# Fitting a nanobody to the charged flank of a bacterial hydrolase

The site on this bacterial hydrolase posed a problem of mixed chemistry. Its helices and loops set acids and lysines beside small nonpolar patches, so a binder had to cover the nonpolar surface without stranding charged groups away from water.

Target sequence: MSTSKNKNRPKVIAVDFDGTLCKFDFPKIGKQLKEHKELLKILINLKKKGHKLILWTNRGDNEKYPVLSQAIKWCSDKGLEFDAVNENLKNQKKISGYSPKIMADIYIDDKCLEFGNLNSQNNTLKFLKKL

Starting nanobody: QVQLVESGGGLVQAGGSLRLSCAASGRTSDLKAMAWFRQAPGKEREFVAAVFFTGGTFYADSVKGRFTISRDNAKNTVFLQMNSLKPEDTAVYYCAADTRYRSFNKAEKYDYWGQGTQVTVSS

Computed backbone of the complex, before any changes:
Amino acid sequence: MSTSKNKNRPKVIAVDFDGTLCKFDFPKIGKQLKEHKELLKILINLKKKGHKLILWTNRGDNEKYPVLSQAIKWCSDKGLEFDAVNENLKNQKKISGYSPKIMADIYIDDKCLEFGNLNSQNNTLKFLKKL
Amino acid sequence: QVQLVESGGGLVQAGGSLRLSCAASGRTSDLKAMAWFRQAPGKEREFVAAVFFTGGTFYADSVKGRFTISRDNAKNTVFLQMNSLKPEDTAVYYCAADTRYRSFNKAEKYDYWGQGTQVTVSS
Repeated sequence: MSTSKNKNRPKVIAVDFDGTLCKFDFPKIGKQLKEHKELLKILINLKKKGHKLILWTNRGDNEKYPVLSQAIKWCSDKGLEFDAVNENLKNQKKISGYSPKIMADIYIDDKCLEFGNLNSQNNTLKFLKKL
Repeated sequence: QVQLVESGGGLVQAGGSLRLSCAASGRTSDLKAMAWFRQAPGKEREFVAAVFFTGGTFYADSVKGRFTISRDNAKNTVFLQMNSLKPEDTAVYYCAADTRYRSFNKAEKYDYWGQGTQVTVSS
């Protein structure tokens, strides 16, 4: 096994909240189905292994509706804590200037279409043509 | 490194008011939350109020409507306005700060703590 810090580097994983870690019930926090609970357990373990987690969610905070902080608390109480929330990890290098897209190796979101291989590209293109 | 210094405690009659301050210094750019906790003699430290730097504010049920937490970003200072004080509010009040995205009402989730300031409410 290689011990080089450039080999098998930890991944940066951007994770949505509503519909991904729980059922969509915004502004409330929805129930967790079996698959949501399993995802949460897996993410906790991945963070223990050194992967970095970013919470990337449409939830925000204000004094009346602090729904982002409520989601952070809910996750933290279940053992899931993030390295960044709705922002890039600290000290990430960018060749070009600011971009609002979160920089991650992997994105987990219930509103995503996969495009990473020929089979998923074909399926996604067929889906989009039917819209 | 973040250092926290509380001020504004003292002795006050029931029904009175006090304003606590917590000044943060050091590497304050990484702060995500600041909070007040309190500990009465013979009791466990309990959550009072928190402000997340994303804009959320939170209060323990026992102080809701009487206490107001606020923040002055220019000075990295957090305030706790305590109105309609009761003898059961008597405690040492601690300022706490966290540089991570964690639960706001759990003392073990705060890495930085002030020395505490005594608030005594006489009946």

All structures and outcomes here were predicted by a model, and none was tested experimentally. Numbering runs sequentially along each chain, without an antibody scheme. Each design was made from, and compared with, the best design so far, and every substitution was in the binder.

## Design 1: positions 104 and 106

Leucine went in place of Phe104, which lay against the target's Lys73, and tyrosine in place of Lys106, which paired with its Asp77. Predicted affinity was sharply reduced. No reliable complex emerged, and losing either the ring or the charge could have been responsible.

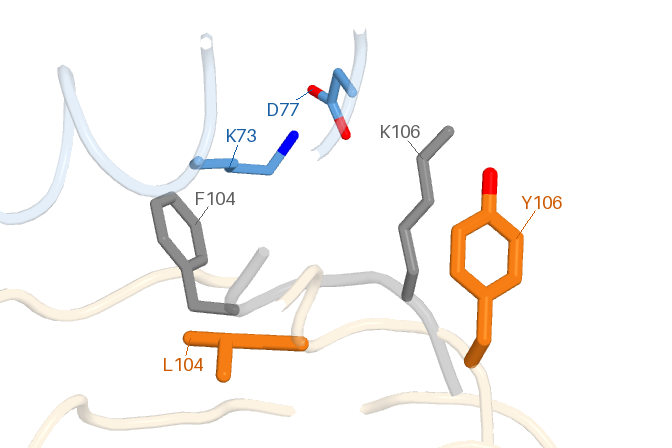
Leu104 and Tyr106 near Lys73 and Asp77, with old side chains gray, new ones orange and target residues blue. These views use one predicted model apiece and draw its polar contacts as dashes; some don't hold up in repeat predictions, and the text doesn't count them.

## Design 2: positions 54 and 106

Proline went in place of Thr54, which hydrogen-bonded to the target's Asp61 and touched Leu68, and serine in place of Lys106, the partner of Asp77. The computed effect on binding was strongly unfavorable. The model found no dependable placement, perhaps because both acids lost their partners.

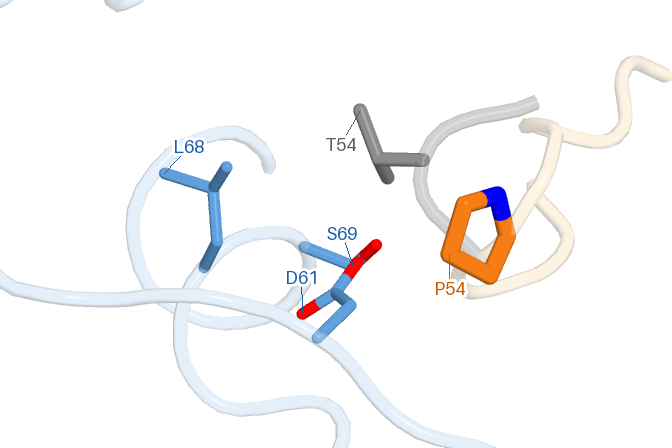
Proline at 54, with the target's Asp61, Leu68 and Ser69.

## Design 3: positions 58 and 101

This design had isoleucine in place of Phe58, which rested on the target's Pro66 and Ser69, and glycine in place of Tyr101, which covered Ile72, Asp83, Ala84 and Val85 and hydrogen-bonded to Glu87. The model expected binding to fall steeply. Docking became uncertain, plausibly because so much aromatic surface had gone.

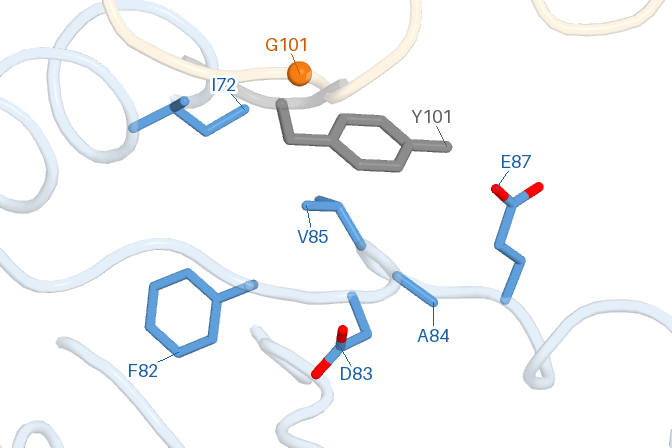
Glycine at 101, overlaid on the earlier pose, facing the target's Ile72, Ala84 and Val85.

## Design 4: positions 56 and 103

Leucine went in place of Gly56, which grazed the target's Asp61, Asn62 and Pro66, and phenylalanine in place of Ser103, which hydrogen-bonded to Asp77 and, through backbone, to Ser76. Predicted binding strength was far lower. No convincing pose remained; either bulky group might have crowded the interface.

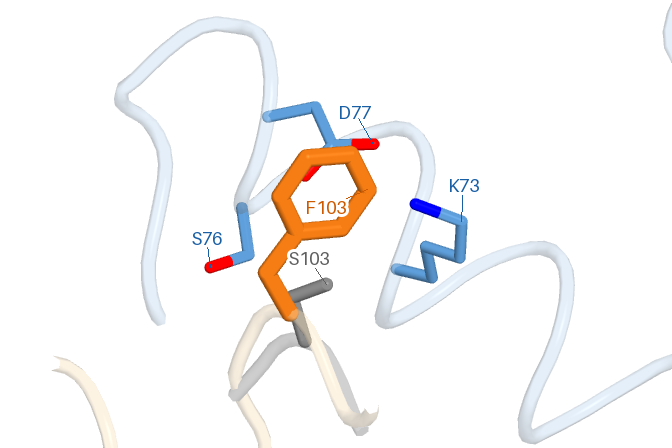
Phenylalanine at 103, overlaid on the earlier pose, near the target's Lys73, Ser76 and Asp77.

## Design 5: positions 52 and 103

Leucine went in place of Phe52, which packed against the target's Ser69 and Ile72, and glutamine in place of Ser103, the partner of Ser76 and Asp77. The modelled interaction suffered badly, leaving no trustworthy structure. Glutamine can hydrogen-bond but may have been too long, and leucine may have filled the ring's space poorly.

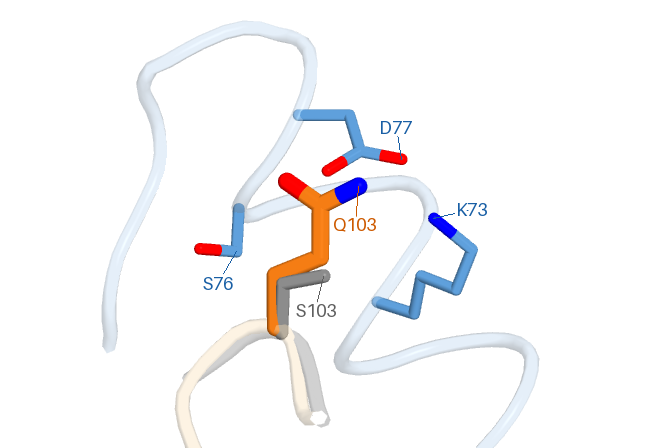
Glutamine at 103, overlaid on the earlier pose, near the target's Lys73, Ser76 and Asp77.

## Design 6: positions 52 and 102

Glutamate went in place of Phe52, over the target's Ser69 and Ile72, and asparagine in place of Arg102, which lay along Glu81. Predicted affinity was greatly reduced. The binder had no settled position, possibly because the pair made it more negative opposite an acid-rich surface.

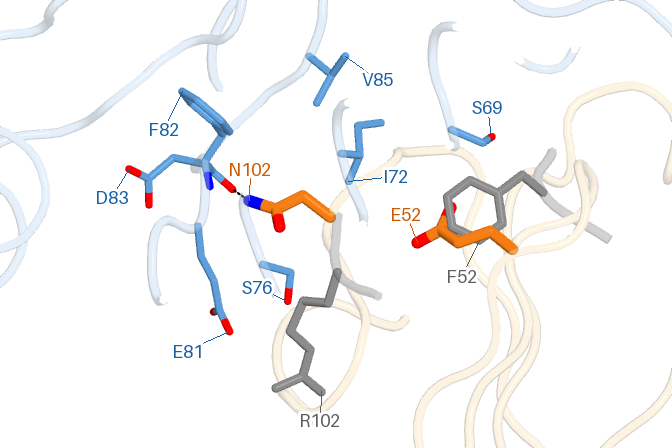
Glu52 and Asn102, with the target's Ser69, Ile72 and Glu81.

## Design 7: position 101

Here tryptophan stood in place of Tyr101, the ring that spanned the target's Ile72 and Asp83 to Val85 and bonded to Glu87. The computed effect on binding was favorable, and the substitution was kept. Tryptophan still covered Ile72, Ala84 and Val85, but the Asp83 and Glu87 contacts went, as did a hydrogen bond from the binder's Asn105 to Lys73. A broader ring probably suited this nonpolar patch enough to offset those losses.

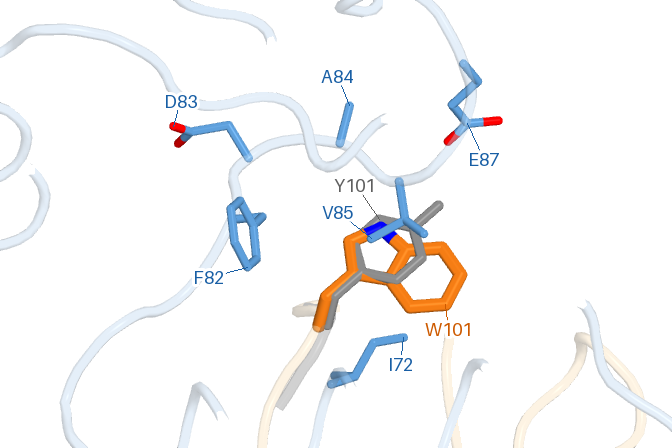
Tryptophan at 101, with the target's Ile72, Ala84, Val85 and Glu87.

## Design 8: positions 54 and 102

Tyrosine went in place of Thr54, bonded to the target's Asp61, and valine in place of Arg102, beside Glu81. The model expected binding to fall heavily and could not place the binder reliably. Either crowding at 54 or the missing positive charge could explain that.

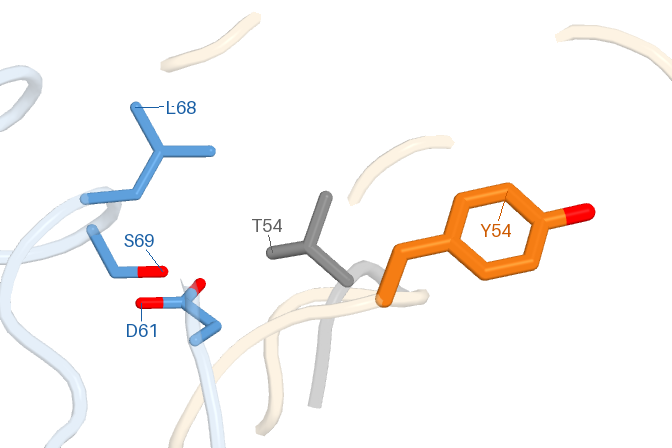
Tyrosine at 54, overlaid on the earlier pose, near the target's Asp61, Leu68 and Ser69.

## Design 9: positions 58 and 104

Histidine went in place of Phe58, then touching the target's Pro66, Ser69 and Gln70, and tyrosine in place of Phe104, against Lys73. Predicted binding strength was far higher, and both were carried forward. His58 gave up Gln70 but kept its other packing and hydrogen-bonded to Ser69, while Tyr104 stayed on Lys73. The binder's Gly56 also gained a backbone bond to Asp61, and its Ser103 now touched Lys73. Polar rings may have suited this surface, though neither substitution was tried alone.

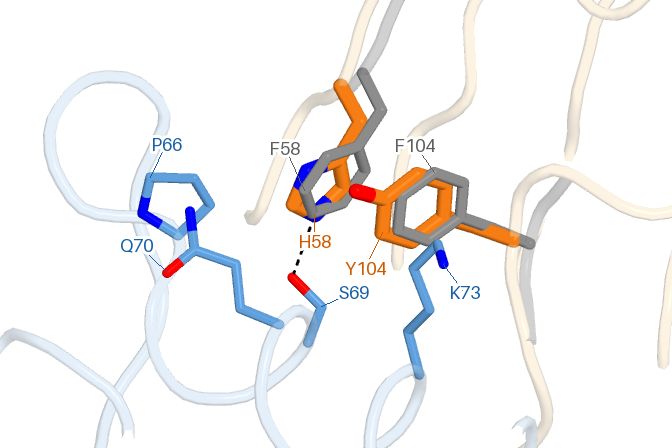
His58 and Tyr104, with the target's Pro66, Ser69, Gln70 and Lys73.

## Design 10: position 54

Valine went in place of Thr54, which bonded to the target's Asp61 and packed on Leu68. The modelled interaction suffered severely. Valine still touched Asp61 but lost the hydrogen bond and the Leu68 contact. Since the two side chains are nearly the same shape, the hydroxyl was probably what mattered.

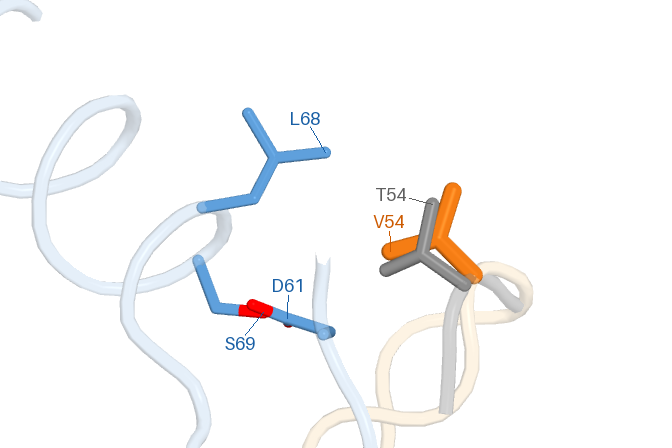
Valine at 54, with the target's Asp61, Leu68 and Ser69.

## Design 11: positions 104 and 105

Tryptophan went in place of Tyr104, on the target's Lys73, and aspartate in place of Asn105, which only brushed that lysine. Predicted affinity improved, and both were kept. Trp104 packed on Lys73 and Ser69 and hydrogen-bonded to the Ser69 backbone, while Asp105 formed a salt bridge with Lys73. Together these gains apparently outweighed two like-charge approaches, of Asp105 to the target's Asp77 and of the binder's Lys106 to Lys73.

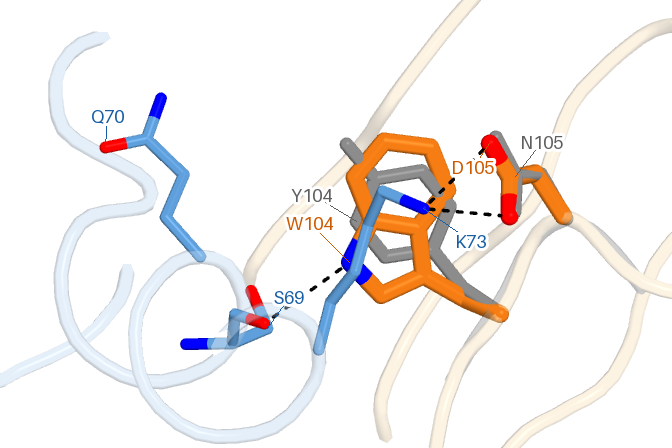
Trp104 and Asp105, with the target's Ser69, Gln70 and Lys73.

## Design 12: position 54

Histidine went in place of Thr54, the neighbor of the target's Asp61 and Leu68. The computed effect on binding was unfavorable. Histidine scarcely reached Asp61 and left Leu68, although the binder's Lys106 no longer crowded Lys73. Polarity alone seemed insufficient without threonine's geometry.

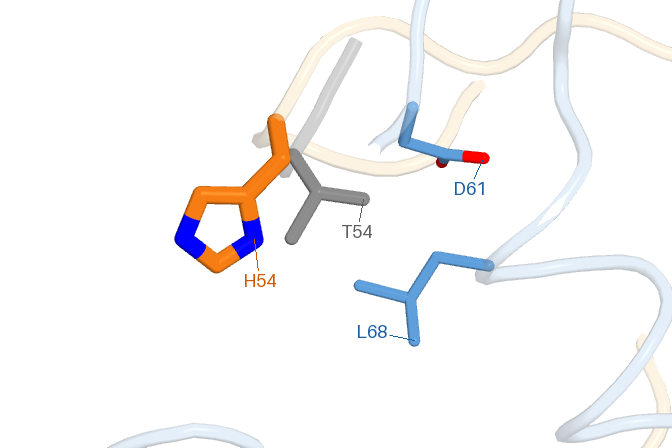
Histidine at 54, with the target's Asp61 and Leu68.

## Design 13: positions 103 and 105

Tyrosine went in place of both Ser103, which met the target's Lys73, Ser76 and Asp77, and Asp105, salt-bridged to Lys73. The model expected binding to fall sharply. It gave no credible complex, perhaps because large rings had displaced short polar links to the helix.

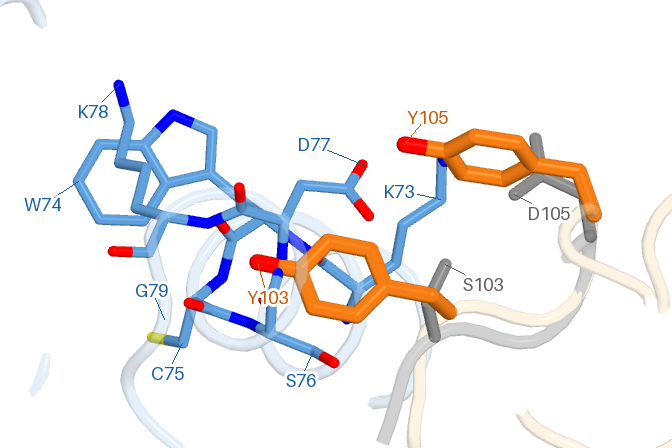
Tyr103 and Tyr105, overlaid on the earlier pose, along the target's Lys73 to Gly79.

## Design 14: positions 56 and 102

Serine went in place of Gly56, whose backbone bonded to the target's Asp61, and histidine in place of Arg102, against Glu81. Predicted binding strength was far lower. Ser56 bonded to Asp61 and Ser69 and touched Pro66, but His102 left Glu81 and merely grazed Ile72. The whole binder shifted: its Lys32 paired with Glu87 and its Trp101 reached Asp61 and Leu68, while its Asp30, Phe52 and Thr54 lost Lys90, Ile72 and Leu68 respectively. The new contacts apparently did not repay that displacement.

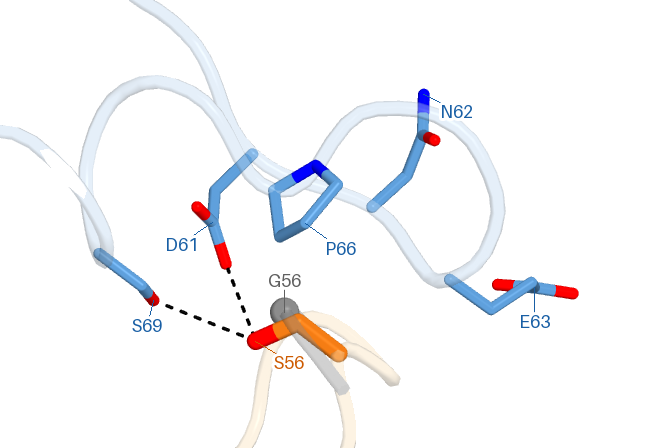
Serine at 56, with the target's Asp61, Pro66 and Ser69.

## Design 15: position 103

Tyrosine alone went in place of Ser103, nestled among the target's Lys73, Ser76 and Asp77. The modelled interaction suffered greatly, again without a reliable pose. This substitution was therefore damaging by itself, and lack of room would fit the phenylalanine and glutamine designs too.

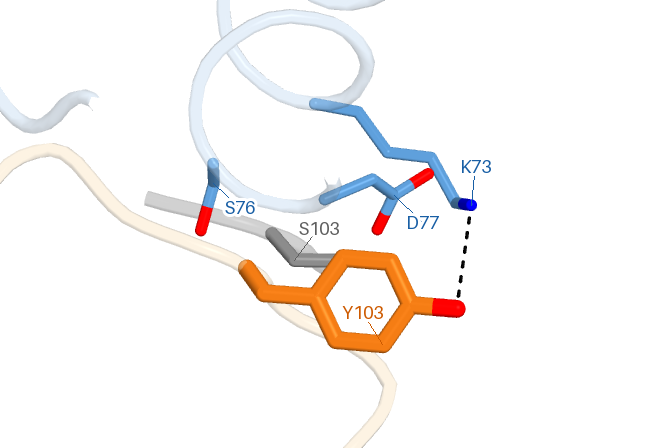
Tyrosine at 103, with the target's Lys73, Ser76 and Asp77.

## Design 16: position 106

Arginine went in place of Lys106, by now close to the like charge of the target's Lys73. Predicted affinity was essentially unchanged, and lysine stayed. Arginine made a salt bridge with Asp77, and the contacts did not explain why this brought no gain.

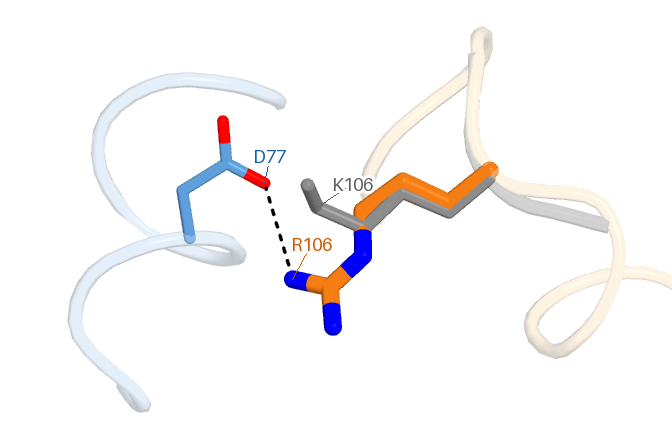
Arginine at 106, with the target's Asp77.

## Design 17: positions 57 and 105

Tyrosine went in place of Thr57, which skimmed the target's Asn62, Glu63 and Pro66, and alanine in place of Asp105, paired with Lys73. The computed effect on binding was unfavorable. Tyr57 packed on Glu63, Ala105 still touched Lys73, and the binder's Lys106 no longer approached that lysine. However, the salt bridge and the bond from the binder's Gly56 to Asp61 disappeared, and either loss might have been costly.

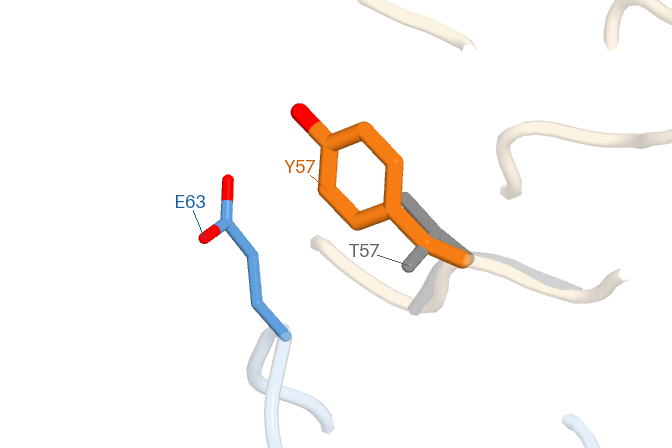
Tyrosine at 57, with the target's Glu63.

## What the target wanted

Design 11 was the best overall, carrying His58, Trp101, Trp104 and Asp105. It had a confidently modelled interface and was predicted to bind far better than the start.

Final nanobody: QVQLVESGGGLVQAGGSLRLSCAASGRTSDLKAMAWFRQAPGKEREFVAAVFFTGGTHYADSVKGRFTISRDNAKNTVFLQMNSLKPEDTAVYYCAADTRWRSWDKAEKYDYWGQGTQVTVSS

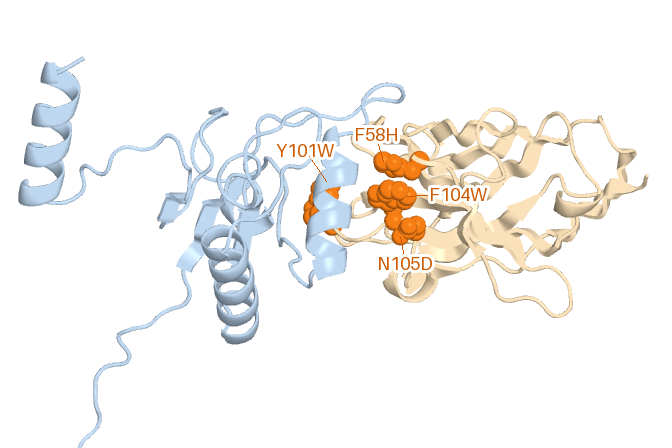
The final complex, with the target pale blue, the binder pale orange and the substituted side chains as orange spheres.

In CDR3, the predictions favored a broad ring at 101 over the target's Ile72, Ala84 and Val85, and a small serine at 103 beside Ser76 and Asp77. Tryptophan at 104 and aspartate at 105 were favored as a pair around Lys73, while 106 accepted lysine or arginine. In CDR2, they favored threonine's hydroxyl at 54 for Asp61 and histidine at 58 for Pro66 and Ser69. Salt bridges from the binder's Asp30 to Lys90 and its Lys109 to Glu81 persisted untested.

The binder's Phe52, Gly56 and Arg102 looked worth keeping, although they were only ever changed alongside another residue. The clearest things to avoid, according to the predictions, were bulk at 103 and any loss of the threonine hydroxyl that met the target's Asp61.